User: The target is the sensory rhodopsin transducer from Polyangium.

Target sequence: MSKPAGCKRWSVAEGHVAKRADGAEPDGANDVLWLLNASTHEAHVEIMVYFEHRAPAGPYRLTLLPERSRRVRWQDLEGPEPLPIGTDFASVIESDVPIVVQYTRVGAGGGGAMTTIAHSERCGM

Starting nanobody, numbered sequentially: QLQLVESGGGLVQAGGSMRLSCAASRNDDFSYMGWHRQAPGKQRELVAKIYDGIPTYADSVKGRFTISRDNTKNTVYLQMNSLKVEDTAVYYCAAGPKFSPTFYWGQGTQVTVSS

Folding the sequences together gives this model.
């Protein structure tokens, strides 16, 4: 069988989880990760988050079922500490099997979106 | 079941030192071991961690605290020097096996720094 699509290490130099003005739970719908596991094995994913003015946070972890995609909100990630809210960050995403990572930002009011494939490493291994 | 047991806490005067230990009941491959603390009325916060062999410290403890790990990787330590009253908290050990979806927590050990 052919090798599954993707790479084991990815990075995104931009990210944000906005504070809500009313003090409610943060609105993470603006920045999301789209992940694809095209393999026949579970993908176990670890994410480290980096900041301009503080030490890195993480690791944050999630699992992708075999042959599935997943839309991930940053505030839903589980880890040893909560993700800092209202500050810009970057991320490094690792997986034990190859995956594909796409980053999407939805503009205010829902009128536009910007999306990119994350920077990839350890492809074809 | 994986269990984490903290030890070494207690009462110390400001300016003093204390060493915490945390032992895991299983010999898992831990990519993460770390110390967190919770002071009364505050949220739990990171103190120090080792992730894939690289230590990271909260700014409030950098230069005063040192995290280290046994070569067997079952045990993590926190050496706390130049202790301040604001370091008073319950200190929790946390551990995460590599690529596991779960982080494990100890029951905590009280550290009290008196002026």
């Amino acid at each position: 069988m052919s090798k599954p699509a993707g790479c084991k290490r990815w990075s995104v130099a931009e990210g944000h989880v906005a504070k809500r003005a009313d003090g409610a739970e943060p609105d993470g719908a603006n920045d999301v990760l789209w992940l694809l596991n095209a393999s026949t094995h579970e993908a176990h994913v670890e994410i480290m988050v980096y900041f301009e003015h503080r030490a890195p946070a993480g690791p944050y972890r999630l699992t992708l079922l075999p042959e599935r995609s997943r839309r991930v909100r940053w505030q839903d990630l589980e880890g040893p500490e909560p993700l800092p809210i209202g500050t810009d960050f970057a991320s490094v995403i690792e997986s034990d099997v190859p995956i594909v990572v796409q980053y999407t930002r939805v503009g205010a009011g829902g009128g536009g979106a910007m999306t990119t494939i994350a920077h990839s490493e350890r492809c074809g291994m | 079941q994986l269990q984490l047991v903290e030890s070494g806490g207690g009462l110390v005067q400001a300016g003093g030192s204390m060493r915490l230990s945390c032992a895991a009941s299983r010999n898992d491959d831990f990519s993460y071991m770390g110390w967190h603390r919770q002071a009364p009325g505050k949220q739990r916060e990171l103190v120090a961690k080792i992730y894939d062999g690289i230590p990271t410290y909260a700014d409030s403890v950098k230069g005063r605290f040192t995290i280290s790990r046994d070569n067997t990787k079952n045990t993590v330590y926190l050496q706390m020097n130049s202790l301040k009253v604001e370091d008073t908290a319950v200190y929790y050990c946390a551990a995460g096996p590599k690529f596991s979806p779960t982080f494990y927590w100890g029951q905590g050990t009280q550290v009290t720094v008196s002026s």

Reply: All structures and binding outcomes here are computed predictions, not measurements.

User: Is the Y32->R variant predicted to be the better binder?

Reply: No, predicted far worse. In CDR1, Y32 rests against target P59 and P80, whereas the arginine variant has no reliable bound structure. Aromatic rings stack well on prolines, and a flexible, charged chain is probably a poor substitute.

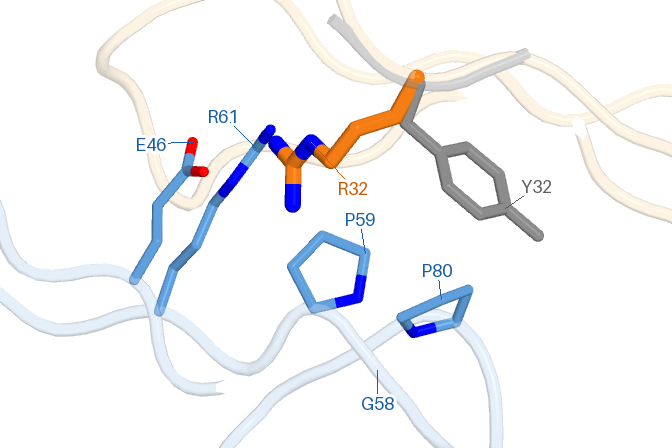
Y32->R laid onto the earlier pose near target P59 and P80, with the old side chain gray, the new one orange and target residues blue. The close-ups each come from a single predicted structure, whose polar contacts are dashed; the text goes by what most predictions agree on, which may be fewer bonds.

User: Is the binder improved by F103->Y?

Reply: It appears not; predicted binding hardly changes, so F103 stays. Either ring at this CDR3 position lies against target P59, R61, G79 and P80. Tyrosine adds hydrogen bonds to R61 and the P59 backbone, perhaps only repaying the cost of taking its hydroxyl out of water.

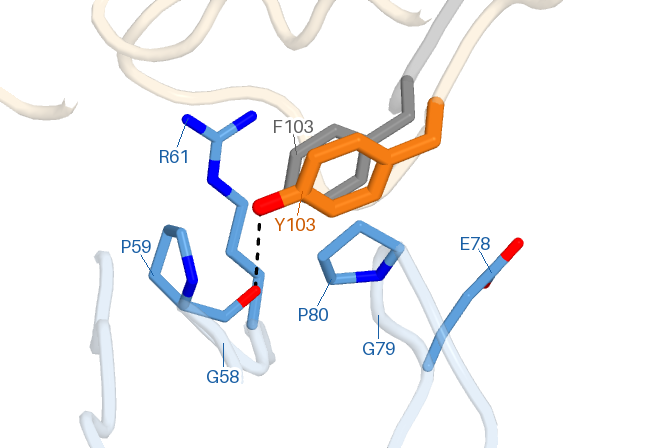
F103->Y beside target P59, R61, G79 and P80.

User: Does P97->Y/F99->Y enhance affinity over the incumbent?

Reply: No, predicted affinity is diminished. In CDR3, position 97 keeps its backbone hydrogen bond to target R61. Position 99 still touches target H44 and D96 but loses E46 and S95. That points toward F99->Y, though this pair cannot separate the mutations.

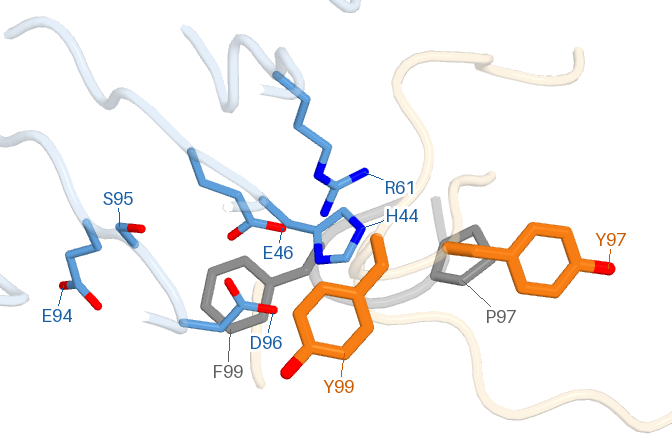
P97->Y/F99->Y with target H44, E46, R61 and D96.

User: Is F103->V a gain, a loss or neutral for binding?

Reply: A large predicted loss. No dependable pose emerges, possibly because valine is too short to replace the ring against target P59, R61, G79 and P80.

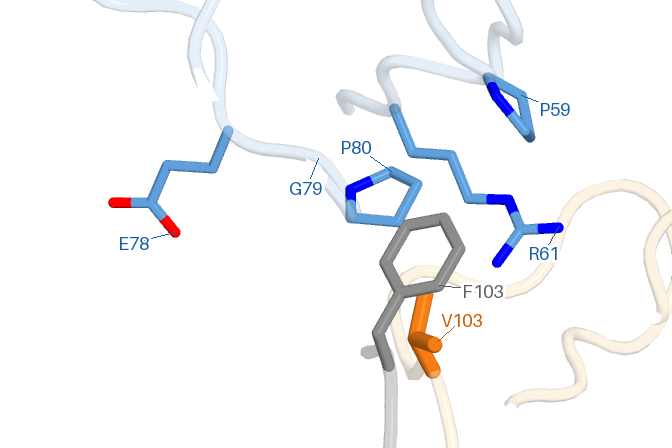
F103->V near target P59, R61 and P80.

User: Is the Y57->I/F99->K variant a stronger binder?

Reply: No, it is predicted to be far weaker. Y57 in CDR2 only grazes target A55, while the binder's F99 nestles among target H44, E46, S95 and D96. Losing F99 seems the likelier cause, but the mutations come together and the variant's placement is uncertain.

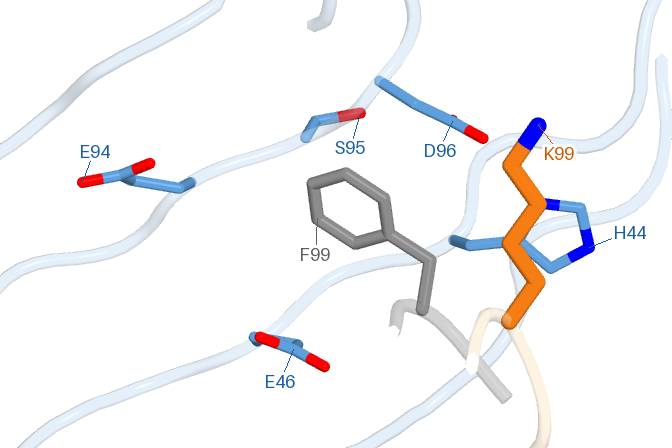
F99->K among target H44, E46, S95 and D96.

User: Does binding get worse or better with P97->A?

Reply: Better, by prediction, and this variant becomes the incumbent. Alanine preserves the backbone hydrogen bond to target R61, and the neighboring binder residue K98 now meets target E46. Removing proline's constraint may let CDR3 settle more comfortably.

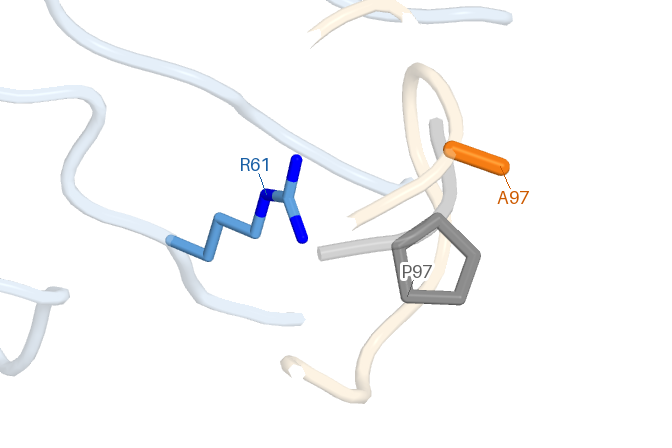
P97->A beside target R61.

User: Is Y51->L predicted to make a better binder?

Reply: No, predicted far worse. Y51 in CDR2 hydrogen-bonds to target E46 and leans on M48 and P59. Leucine retains only P59, and the binder's K98 also loses target E46. The site seems to need tyrosine's reach and polar tip.

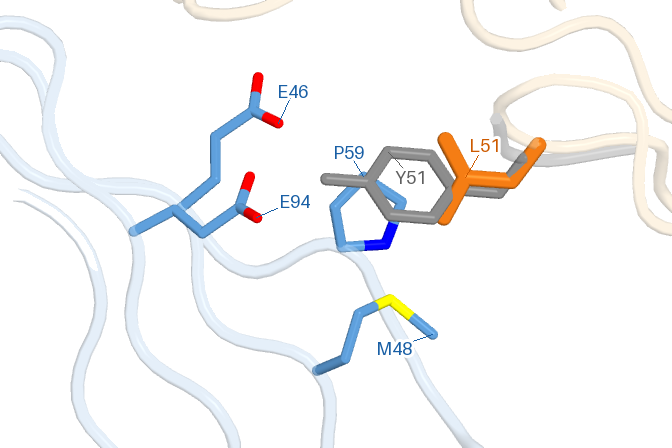
Y51->L with target E46, M48 and P59.

User: Does F103->L improve the binder?

Reply: It appears not; modelled binding is about the same, and F103 stays. Leucine touches only target P80, and the binder's A97 loses its hydrogen bond to target R61. Reaching P80 may be enough here, something the shorter valine might not manage.

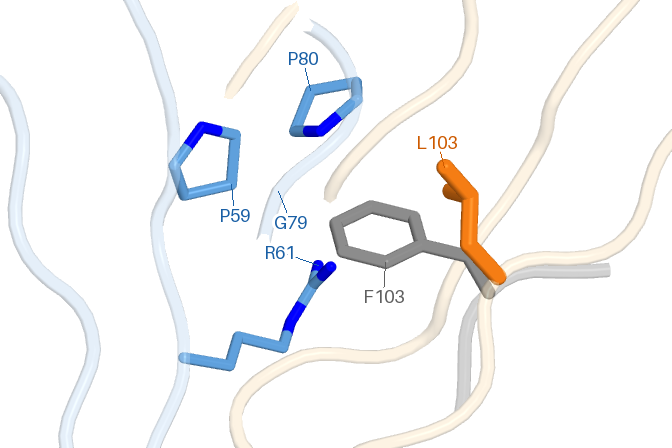
F103->L near target P59, R61 and P80.

User: Does the Y51->I variant show enhanced affinity?

Reply: No, computed affinity is diminished. Isoleucine keeps target M48 but gives up P59 and the E46 hydrogen bond, and the binder's K98 again parts from target E46. Neither aliphatic replacement matches tyrosine, though the contacts do not explain why leucine fares worse.

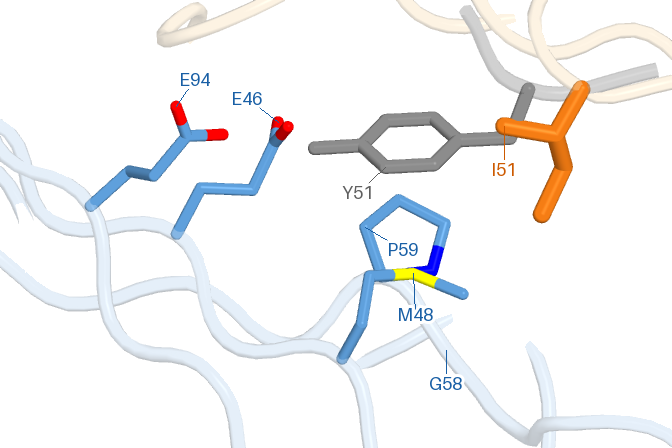
Y51->I with target E46, M48 and P59.

User: Label F99->Y as gain, loss or neutral.

Reply: A predicted loss. Tyrosine holds on to target H44, E46 and D96 but loses E94 and S95, while the binder's K98 slips off target E46. With this mutation isolated, the site appears to accommodate even an added hydroxyl poorly.

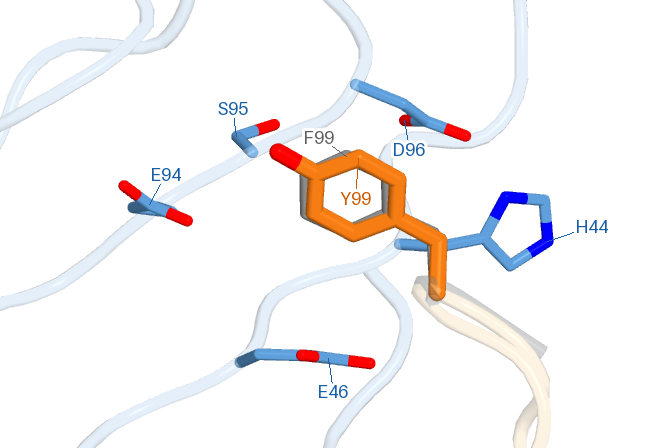
F99->Y among target H44, E46, E94, S95 and D96.

User: Is T56->W/F99->H a stronger binder?

Reply: No, it is expected to be far weaker. In the incumbent, T56 of CDR2 touches target P56, and F99 fills the patch around target H44 and E46. The variant cannot be placed reliably. The smaller, more polar histidine is a plausible cause, but tryptophan may contribute.

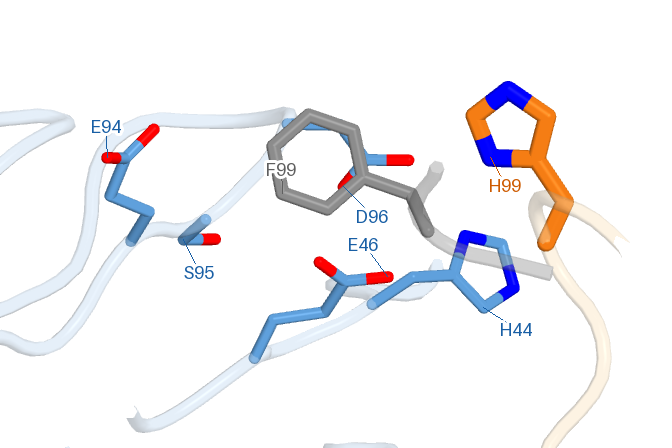
F99->H near target H44, E46 and D96.

User: Is binding worse or better with T56->Y?

Reply: Better, the prediction says, so Y56 joins A97 in the incumbent. Threonine touches only target P56, while tyrosine also reaches target M48. Its broad ring probably covers more of this nonpolar surface.

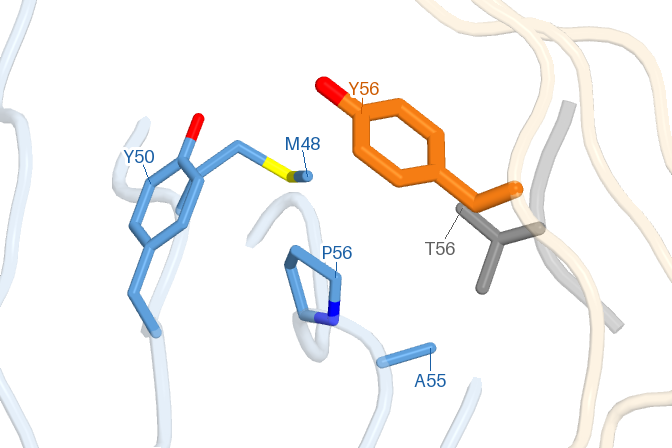
T56->Y beside target M48, A55 and P56.

User: Is S31->N/M33->V predicted to be the better binder?

Reply: Yes, predicted better, and both CDR1 mutations carry forward. S31 has no persistent contact in the outgoing incumbent, whereas N31 hydrogen-bonds to target E46 and R61. An amide both donates and accepts, which suits that oppositely charged pair.

Elsewhere, the binder's Y51 settles against target E46, its D52 comes near that same acid, and its Y56 leaves target M48. Neither residue at binder position 33 makes lasting contact, but an indirect contribution remains possible.

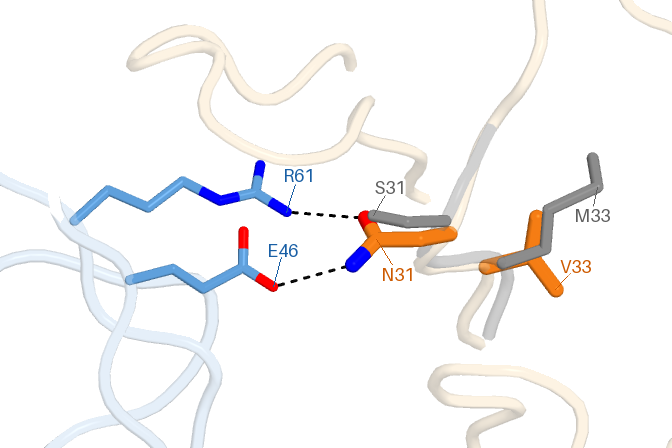
S31->N/M33->V with target E46 and R61.

User: Is this binder improved by N31->D/A97->F?

Reply: It appears not; predicted binding worsens. D31 forms a salt bridge with target R61 but puts a negative charge beside target E46. F97 keeps the backbone bond to that arginine. Repulsion is a reasonable explanation, although the added bulk at 97 could also matter.

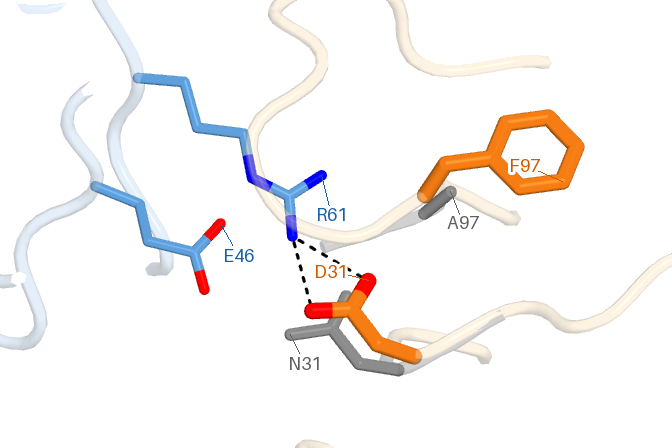
N31->D/A97->F with target E46 and R61.

User: Does K98->F enhance affinity over the incumbent?

Reply: No, predicted affinity is greatly diminished. The incumbent's K98 forms salt bridges with target E46 and E94. Phenylalanine touches target E46 and D96 but cannot pair with their charges, and the binder's F99 loses its hold on target E46 and E94. Lysine probably both complements this acidic patch and positions its neighbor.

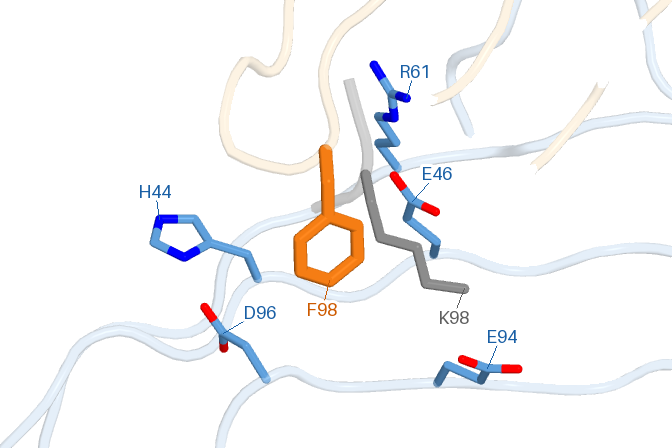
K98->F near target E46, E94 and D96.

User: Is S100->D/F103->W a gain, a loss or neutral?

Reply: Neutral in the prediction, so neither is kept. D100 retains serine's backbone hydrogen bond to target R61, and W103 covers target P59, R61, G79 and P80 just as phenylalanine does. The larger ring finds no new partner.

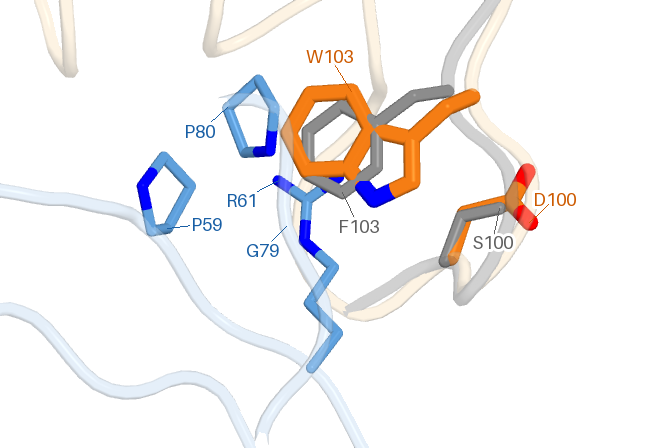
S100->D/F103->W beside target P59, R61 and P80.

User: Is the S100->A variant a stronger binder?

Reply: No, it is predicted to bind about as well, and S100 stays. This CDR3 residue bonds to target R61 through its backbone, which probably explains why the side chain matters little.

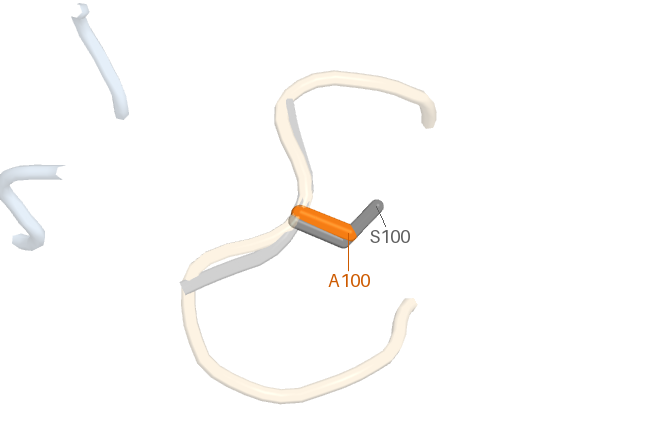
S100->A, with no target residue close enough to be drawn.

User: Does binding get worse or better with Y56->V?

Reply: Worse, according to the prediction. The incumbent's Y56 lies against target A55 and P56, which valine only brushes. As with threonine, a short branched side chain seems to cover this loop less well.

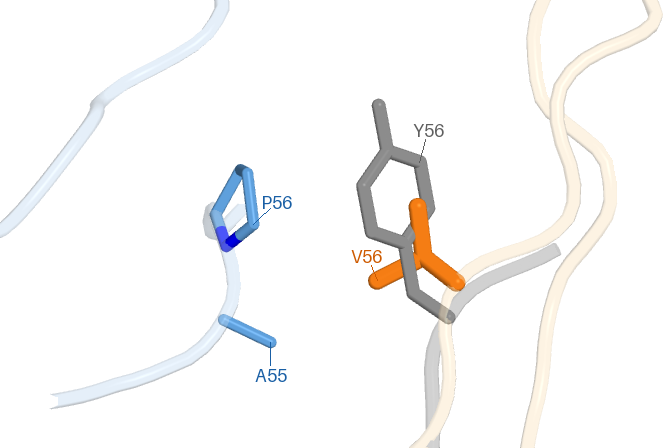
Y56->V beside target A55 and P56.

User: Is the F103->I variant predicted to be better?

Reply: No, predicted comparable, and the incumbent stands. Like leucine, isoleucine keeps only target P80 among the ring's partners. This suggests that position 103 needs sufficient nonpolar bulk more than aromaticity.

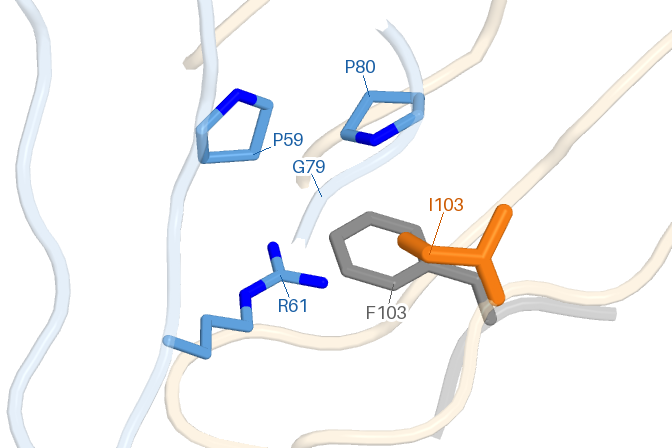
F103->I near target P59, R61 and P80.

User: Which design is best overall?

Reply: The one carrying S31->N/M33->V/T56->Y/P97->A, which is predicted to bind far better than the start, with a confidently modelled interface.

Its sequence: QLQLVESGGGLVQAGGSMRLSCAASRNDDFNYVGWHRQAPGKQRELVAKIYDGIPYYADSVKGRFTISRDNTKNTVYLQMNSLKVEDTAVYYCAAGAKFSPTFYWGQGTQVTVSS

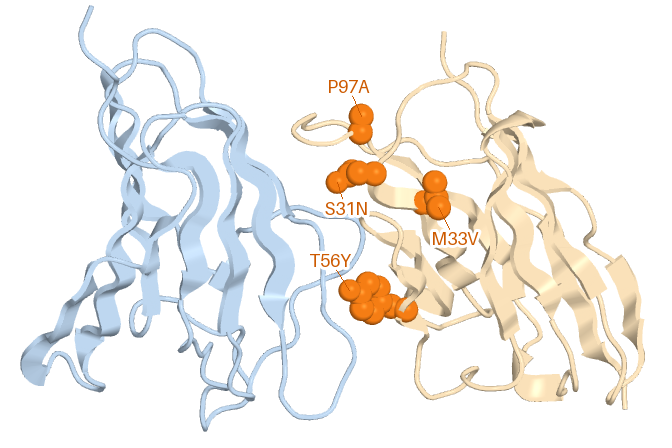
The final complex, with the target pale blue, the binder pale orange and side chains that differ from the start as orange spheres.

User: What does this target want from a binder?

Reply: The predictions favor matching its acidic strands and covering its proline-bearing loops. Around target E46 and E94, they favor a binder with positively charged K98, phenylalanine at 99 and hydrogen-bonding Y51. The binder's neutral N31, seen only together with V33, bridges target E46 and R61.

On the loops, they favor binder tyrosines at 32, against target P59 and P80, and at 56, against target A55 and P56. Binder position 103 accepts aromatic rings, leucine or isoleucine. Positions 97 and 100 hold target R61 through their backbones, with alanine preferred to proline at 97. The binder's H36 and W105 meet target P80, and its L46 and K49 meet target E81, but no variant probes them.

The predictions disfavor arginine at 32, aliphatic replacements for Y51, valine at 56 or 103, trading K98 for phenylalanine, and even tyrosine in place of F99. Less certainly, they argue against placing another acid beside target E46.